Designing a minibinder against Immunity protein 26

The target was Immunity protein 26 from Fulvivirgaceae, or possibly one domain of it. Its binding site was made mostly of loops, with hydrophobic side chains lying among acidic ones.

Target sequence: MKEISIVIENCEKDLDATDFDLLCVEKIEHIDKVTNCSLATITLDNGKKDLRVKFEWKEDSGIEESDFLYIPETATLFFRSQNQWGAIDIENKTLKRHESSMWEPFIHNRGDYILIEDDLKAESTKLNGDKIDSVPIDPPTESKEFKDWIEYNSPVYGRQVLKIK

Starting minibinder, 64 residues: MTEEEKIIAIVIEEFLAVIEKNPGLPYEEQAYELKKIALKYVKDSAKARKLWRIAMGEVHLRSQ

The two are predicted to dock like this:
């Protein structure tokens, strides 16, 4: 049985959809013009809970179902796109995290924490999206995982230690 | 020279021109400027990201 259903409708321009719970404007500094939109309809608990998120894009970006990571233990929905990532609190219908990224970041469920990596930043969060730690990195980046932290080594930022607890 | 090598060289040349014109530009801002240059020459985002990584590495390794 499916725990979560996500249906995405993409639009060319600022879709004047007034029936949404959350607005997520793409987090790109110095760009104000919206180029296109997506409407994500998220359904949980056999249709007993739903959430409608309007994404407004500034660089002809978009989002797909595979760009979401649902954490049922904390009712938290992580998402990523070309220039950002975020975390939605499904229960309260709030955009709990909204961070810019250099490129589309990778979001990894490590079981006890979430790891978000783009080319210039690594961040660890609790399963509910609350920040644990973040460090700057730069490519090519080498990483080594330890019990309670991740060690990164990058040419410009050097040795960085990311806490995961 | 392969077509990929030609594109890499062009992107690096444009990036170096941006750095020369804007001395003291922070690293993160340099990285964003290079992203814009890479996307100008390569439409596919994954390929542009790879080009960006190569050009960033080449420029900053040369300055060490």
């Amino acid at each position: 049985m499916k725990e979560i259903s996500i249906v995405i409708e993409n639009c060319e321009k600022d879709l004047d959809a007034t029936d949404f719970d959350l607005l997520c404007v793409e987090k790109i500094e110095h760009i104000d013009k919206v180029t296109n939109c997506s409407l994500a309809t998220i359904t949980l608990d056999n249709g007993k809970k739903d959430l409608r998120v309007k994404f407004e894009w500034k660089e002809d970006s978009g989002i797909e179902e595979s760009d979401f990571l649902y954490i049922p233990e904390t009712a938290t929905l992580f998402f990523r796109s070309q220039n950002q990532w975020g975390a939605i609190d499904i229960e309260n219908k709030t955009l709990k995290r909204h961070e810019s990224s250099m490129w589309e970041p990778f979001i990894h469920n490590r079981g006890d924490y979430i790891l978000i990596e783009d080319d210039l930043k690594a961040e660890s969060t609790k399963l509910n999206g609350d920040k644990i730690d973040s460090v700057p990195i730069d490519p090519p980046t080498e990483s080594k995982e330890f019990k309670d932290w991740i060690e990164y080594n990058s040419p410009v930022y050097g040795r960085q230690v990311l806490k995961i607890k | 020279m392969t077509e990929e090598e030609k594109i890499i060289a062009i992107v690096i040349e444009e990036f170096l021109a941006v750095i020369e014109k804007n001395p003291g530009l922070p690293y993160e801002e340099q990285a964003y400027e290079l992203k814009k240059i890479a996307l100008k020459y390569v439409k596919d985002s994954a390929k542009a990201r790879k080009l960006w990584r190569i050009a960033m590495g080449e420029v900053h390794l040369r300055s060490q």

Every structure and every change in affinity described here was computed, and none was measured.

The binder met the site with its second and third helices. From helix 2, Y27 lay against target D138, V156 and Y157, while K35 and L39 touched target W103. From helix 3, A48, R49 and W52 also touched W103, with W52 extending across target M102, D119, L120 and P139. Binder R49 and R53 formed salt bridges with target D119. Each trial altered the best design so far, called the reference, which was initially the starting sequence.

Trial 1. A48V, in helix 3, gave a large predicted loss of affinity. Valine touched target W103 as alanine had, but binder L39 lost that ring, W52 lost target M102, and R49 lost its hydrogen bond to the target E104 backbone. New contacts from helix 2 did not compensate. The branched side chain probably crowded a close fit.

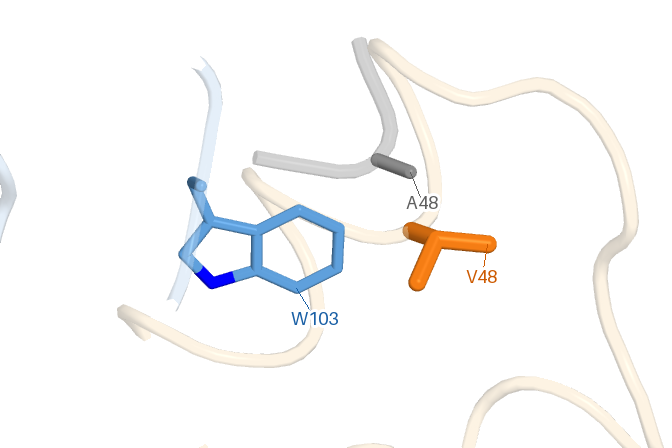
A48V beside target W103, with the old side chain in gray, the new one in orange and target residues in blue. In every panel, a dashed line is a polar contact in that particular model; some don't hold up in repeat predictions, and the text doesn't count them.

Trial 2. With Y32L and K35R, both in helix 2, predicted affinity was much lower. Leucine packed against target M102, which tyrosine had only grazed. Arginine kept lysine's hydrogen bond to target N83 and added a salt bridge to target E59, but gave up the bond to the M102 backbone. Binder W52 also lost M102. Either mutation could have been responsible.

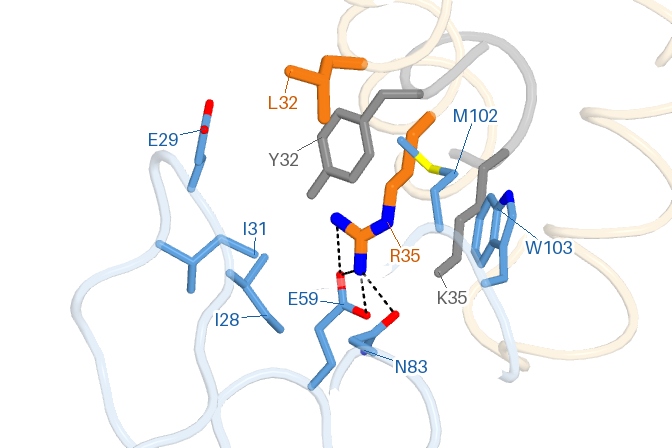
Y32L and K35R with target I28, E59, N83, M102 and W103.

Trial 3. Y32K with K35H was expected to reduce affinity sharply. The variant could not be placed reliably on the target, so its contacts were unknown. Histidine, shorter and stiffer than lysine, may have been unable to reach target N83 and the M102 backbone, although the accompanying mutation could also have mattered.

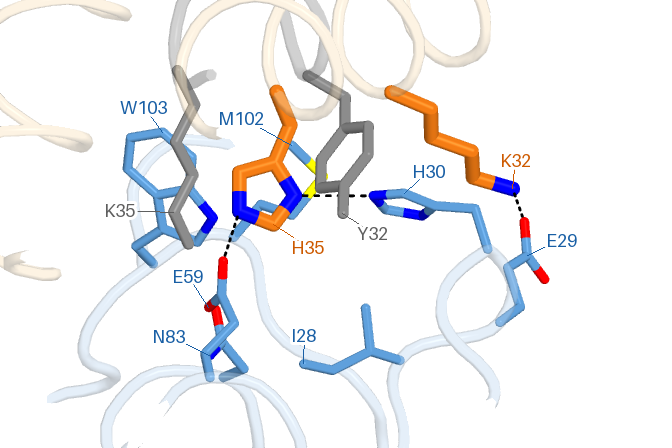
Y32K and K35H near target I28, N83, M102 and W103.

Trial 4. Y27F, in helix 2, left predicted affinity about the same, and the reference stayed. Phenylalanine covered target D138, V156 and Y157 just as tyrosine had, suggesting that the hydroxyl added little. Binder R49 lost its bond to the target E104 backbone without evident cost.

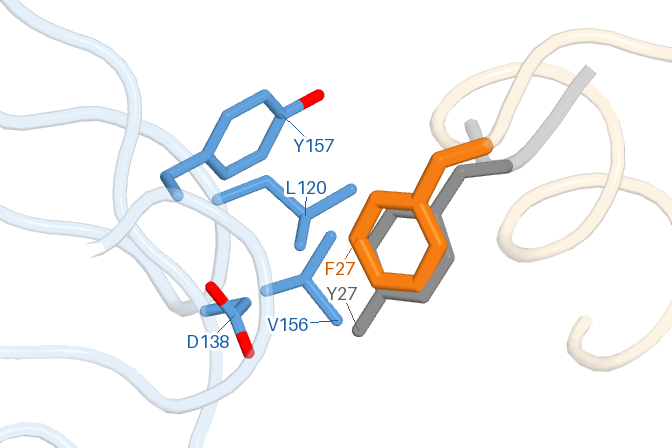
Y27F among target L120, D138, V156 and Y157.

Trial 5. A large predicted loss followed E28D in helix 2 and R49E in helix 3. No dependable binding arrangement emerged. Binder E28 had only skimmed target M102 and L120, whereas R49 had lain on target W103 and paired with D119. Putting a negative charge beside that aspartate was the likelier cause, though it was not tested alone.

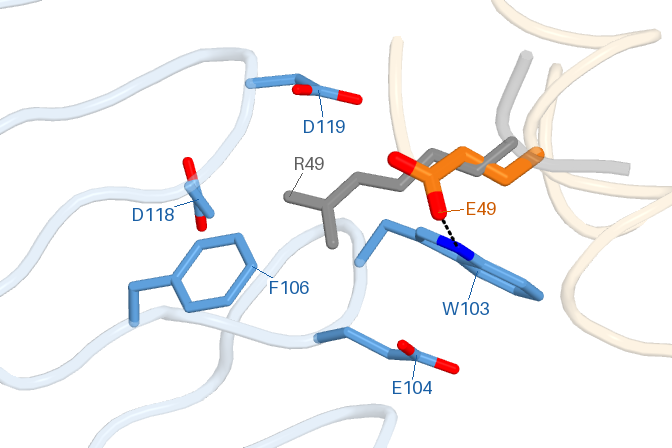
R49E with target W103, E104, F106, D118 and D119.

Trial 6. L39M, in helix 2, made no appreciable difference to predicted affinity and was not kept. Methionine took over leucine's contact with target W103, so a flexible hydrophobic chain seemed to serve equally well. The bond from binder K35 to the target M102 backbone disappeared.

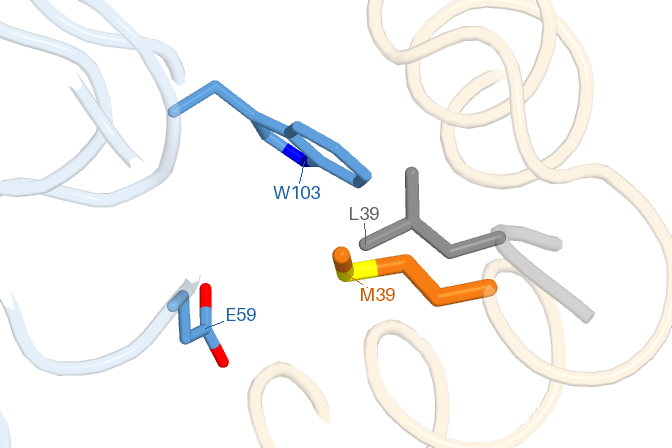
L39M beside target E59 and W103.

Trial 7. For L39I, predicted affinity was essentially unchanged, and leucine remained. Isoleucine also rested on target W103, and binder K35 again lost its bond to the target M102 backbone. This position apparently accepted several shapes of medium-sized hydrophobic side chain.

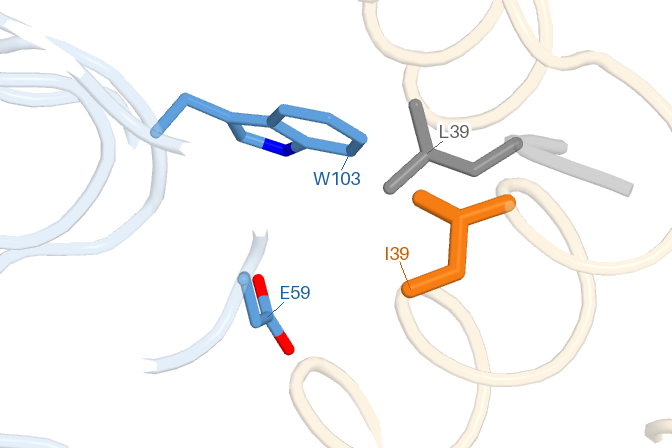
L39I beside target E59 and W103.

Trial 8. A48F was expected to reduce affinity greatly. Alanine had sat directly against target W103, and with phenylalanine the binder found no convincing placement. Together with the valine result, this suggested that there was little room between helix 3 and the tryptophan ring.

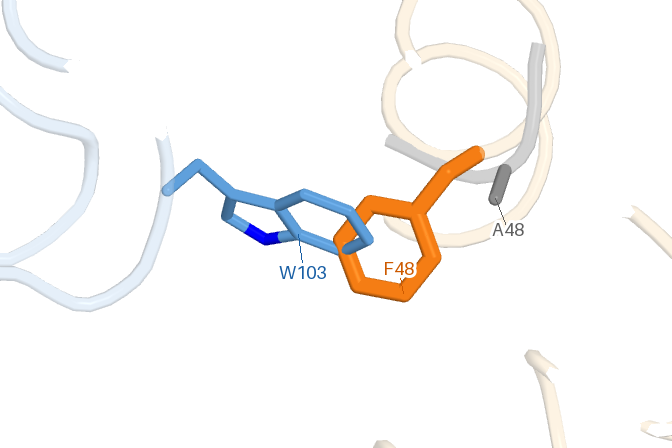
A48F and target W103, with the variant laid onto the earlier design's pose.

Trial 9. R53Q and H60Y, both in helix 3, brought a predicted gain and were carried into a new reference. Glutamine replaced arginine's salt bridge to target D119 with a hydrogen bond. Histidine had made no consistent contact, but tyrosine packed against target P155 and V156 and hydrogen-bonded to the P155 backbone. Covering that hydrophobic patch plausibly helped, but neither mutation was tested separately.

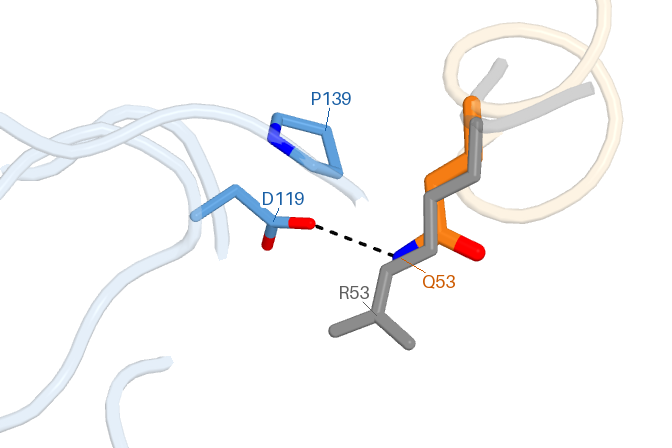
R53Q with target D119 and P139.

Trial 10. Predicted affinity was lower with Y32R and L39Y. Arginine only brushed target M102. Tyrosine kept leucine's contact with target W103 and added a hydrogen bond to target Q82, while binder K35 stopped packing against M102. The larger ring might have disturbed its neighbor, or arginine might have suited position 32 poorly.

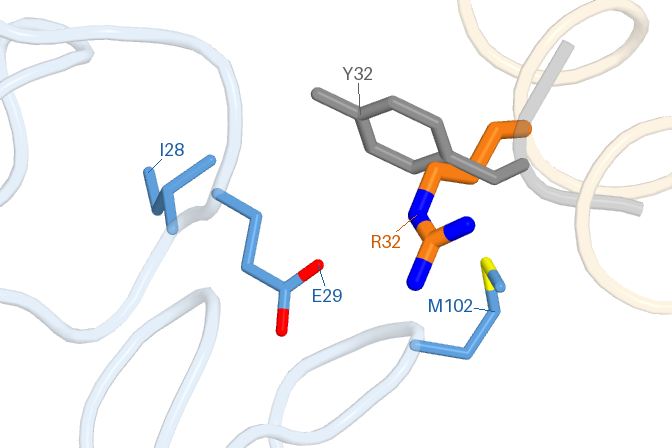
Y32R near target I28, E29 and M102.

Trial 11. Combining A31I in helix 2 with Y60M produced a large predicted loss. The position of the binder became uncertain. Alanine had lain just within reach of target M102 and L120, where isoleucine may have been too bulky. Methionine also removed the ring that had covered target P155 and V156, so the cause remained ambiguous.

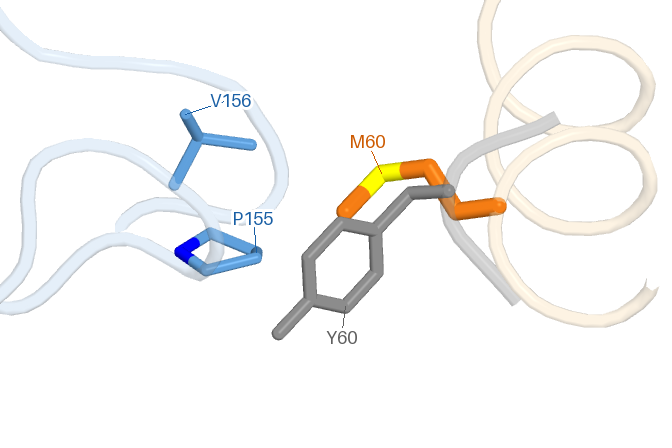
Y60M beside target P155 and V156.

Trial 12. K35Q with Y60W was expected to reduce affinity. Glutamine preserved lysine's packing on target M102 and W103 and its backbone hydrogen bond, but lost the bond to target N83 and carried no charge. Tryptophan still covered target P155 and V156, without tyrosine's hydrogen bond. Either polar change could have contributed.

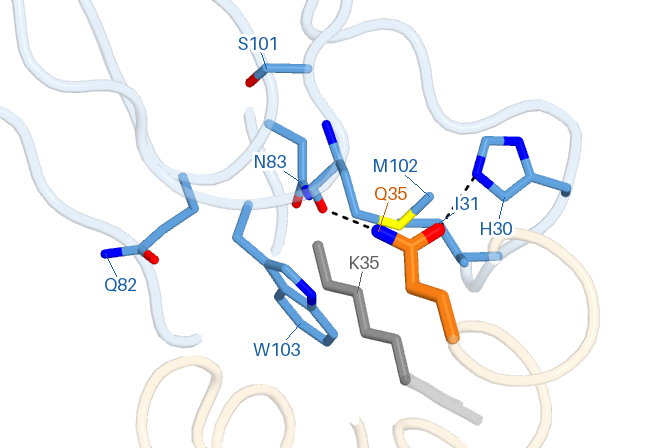
K35Q with target Q82, N83, M102 and W103.

Trial 13. R49L alone made predicted affinity much lower. Leucine packed against target W103 and E104, but could supply neither the salt bridge to D119 nor the bond to the E104 backbone. Further along the helix, binder Y60 lost target P155. Binder Y32 and K35 gained polar contacts with target E59, to no net benefit. Position 49 seemed to need arginine's charged tip as well as its packing.

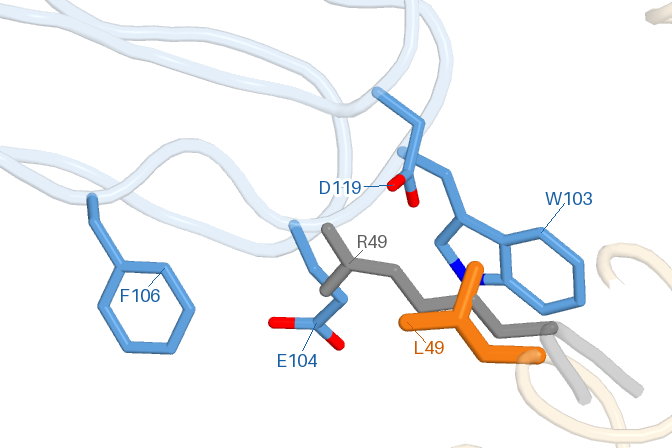
R49L with target W103, E104, F106 and D119.

Trial 14. A38M, in helix 2, was expected to enhance affinity, and it joined R53Q and H60Y in the reference. Neither alanine nor methionine made a lasting contact with the target. Binder Y32, however, now hydrogen-bonded to target E59 and packed against M102. Methionine may have adjusted the binder's own packing, but the contacts did not establish a mechanism.

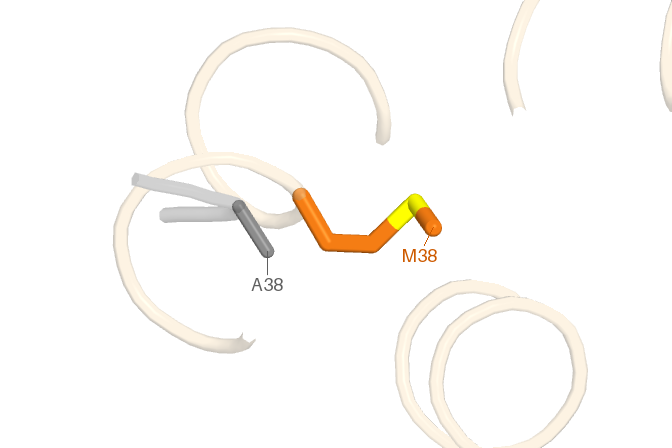
A38M, with no target residue close enough to be drawn.

Trial 15. R49Q and Q53F together gave a large predicted loss. Glutamine at 49 kept target W103 and hydrogen-bonded to D119, but lacked arginine's salt bridge and its contacts with target E104 and F106. Phenylalanine lay on target P139 and P140, giving up the bond that Q53 had made to D119. Several neighboring contacts also went. The result fitted a need for positive charge at 49, without isolating it.

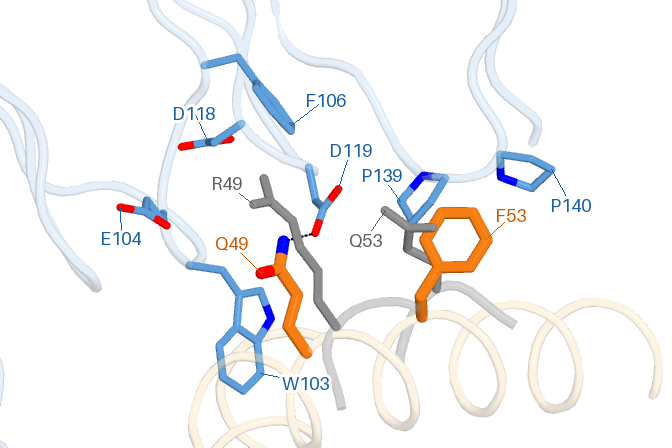
R49Q and Q53F with target W103, E104, F106, D119, P139 and P140.

Trial 16. E28P with E29D, in helix 2, was about neutral for predicted affinity and was not adopted. Proline, like glutamate, made only glancing contacts with the target. Binder E29 had been close to the like-charged target E29, and the shorter aspartate withdrew from it. Binder Y32 lost its bond to target E59. These changes were either minor or offset one another.

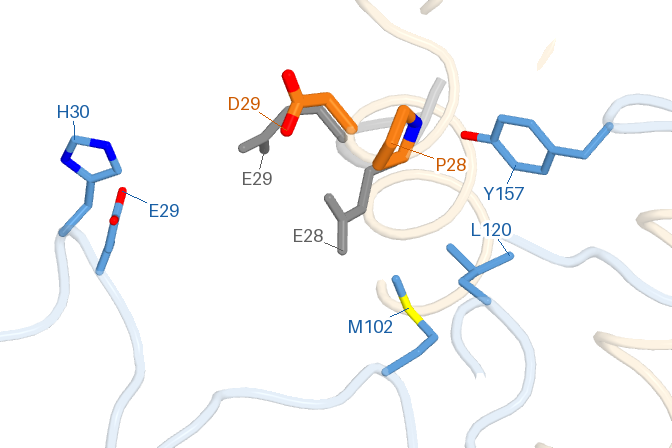
E28P and E29D near target E29, H30, M102, L120 and Y157.

Trial 17. With A48R, predicted affinity was far lower. Arginine still touched target W103 and formed a salt bridge with target E59, but the binder shifted. Binder L39 lost W103, while Y32 and K35 lost their bonds to target E59 and the M102 backbone. As with valine and phenylalanine, extra bulk was the likely problem.

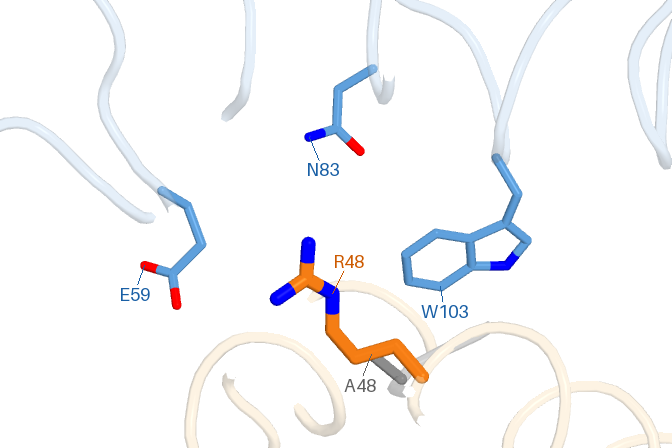
A48R with target E59, N83 and W103, with the old binder laid onto the new pose.

The best design was the reference from trial 14, carrying A38M, R53Q and H60Y. Its predicted affinity was much higher than that of the starting design, and its interface was modelled with confidence.

Final sequence: MTEEEKIIAIVIEEFLAVIEKNPGLPYEEQAYELKKIMLKYVKDSAKARKLWQIAMGEVYLRSQ

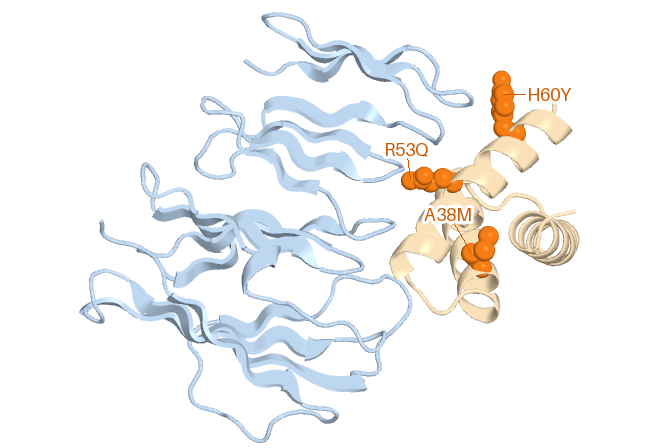
The final complex, with the target in pale blue, the binder in pale orange and the side chains that differ from the start as orange spheres.

The predictions favored a close fit around target W103, formed by binder positions 35, 39, 48, 49 and 52. Position 48 did best as alanine, and position 49 as arginine, lying on the ring and pairing with target D119. Position 39 accepted leucine, isoleucine or methionine. Lysine at 35 linked target N83 and M102, although its replacements all came with other mutations. W52 spanned the center of the site but was never varied.

Around that core, the favored design placed aromatic rings at binder position 27, against target V156 and Y157, at 32, against target M102, and at 60, against target P155 and V156. Y60, whose hydrogen bond did not persist in the final model, arrived together with Q53, a neutral partner for target D119. Methionine was favored over alanine at 38, outside the contact surface.

The predictions argued most strongly against enlarging position 48 or removing the positive charge at 49. They also gave no reason to disturb the packing around target W103 for the sake of a salt bridge to target E59, since every variant that gained one had much lower predicted affinity.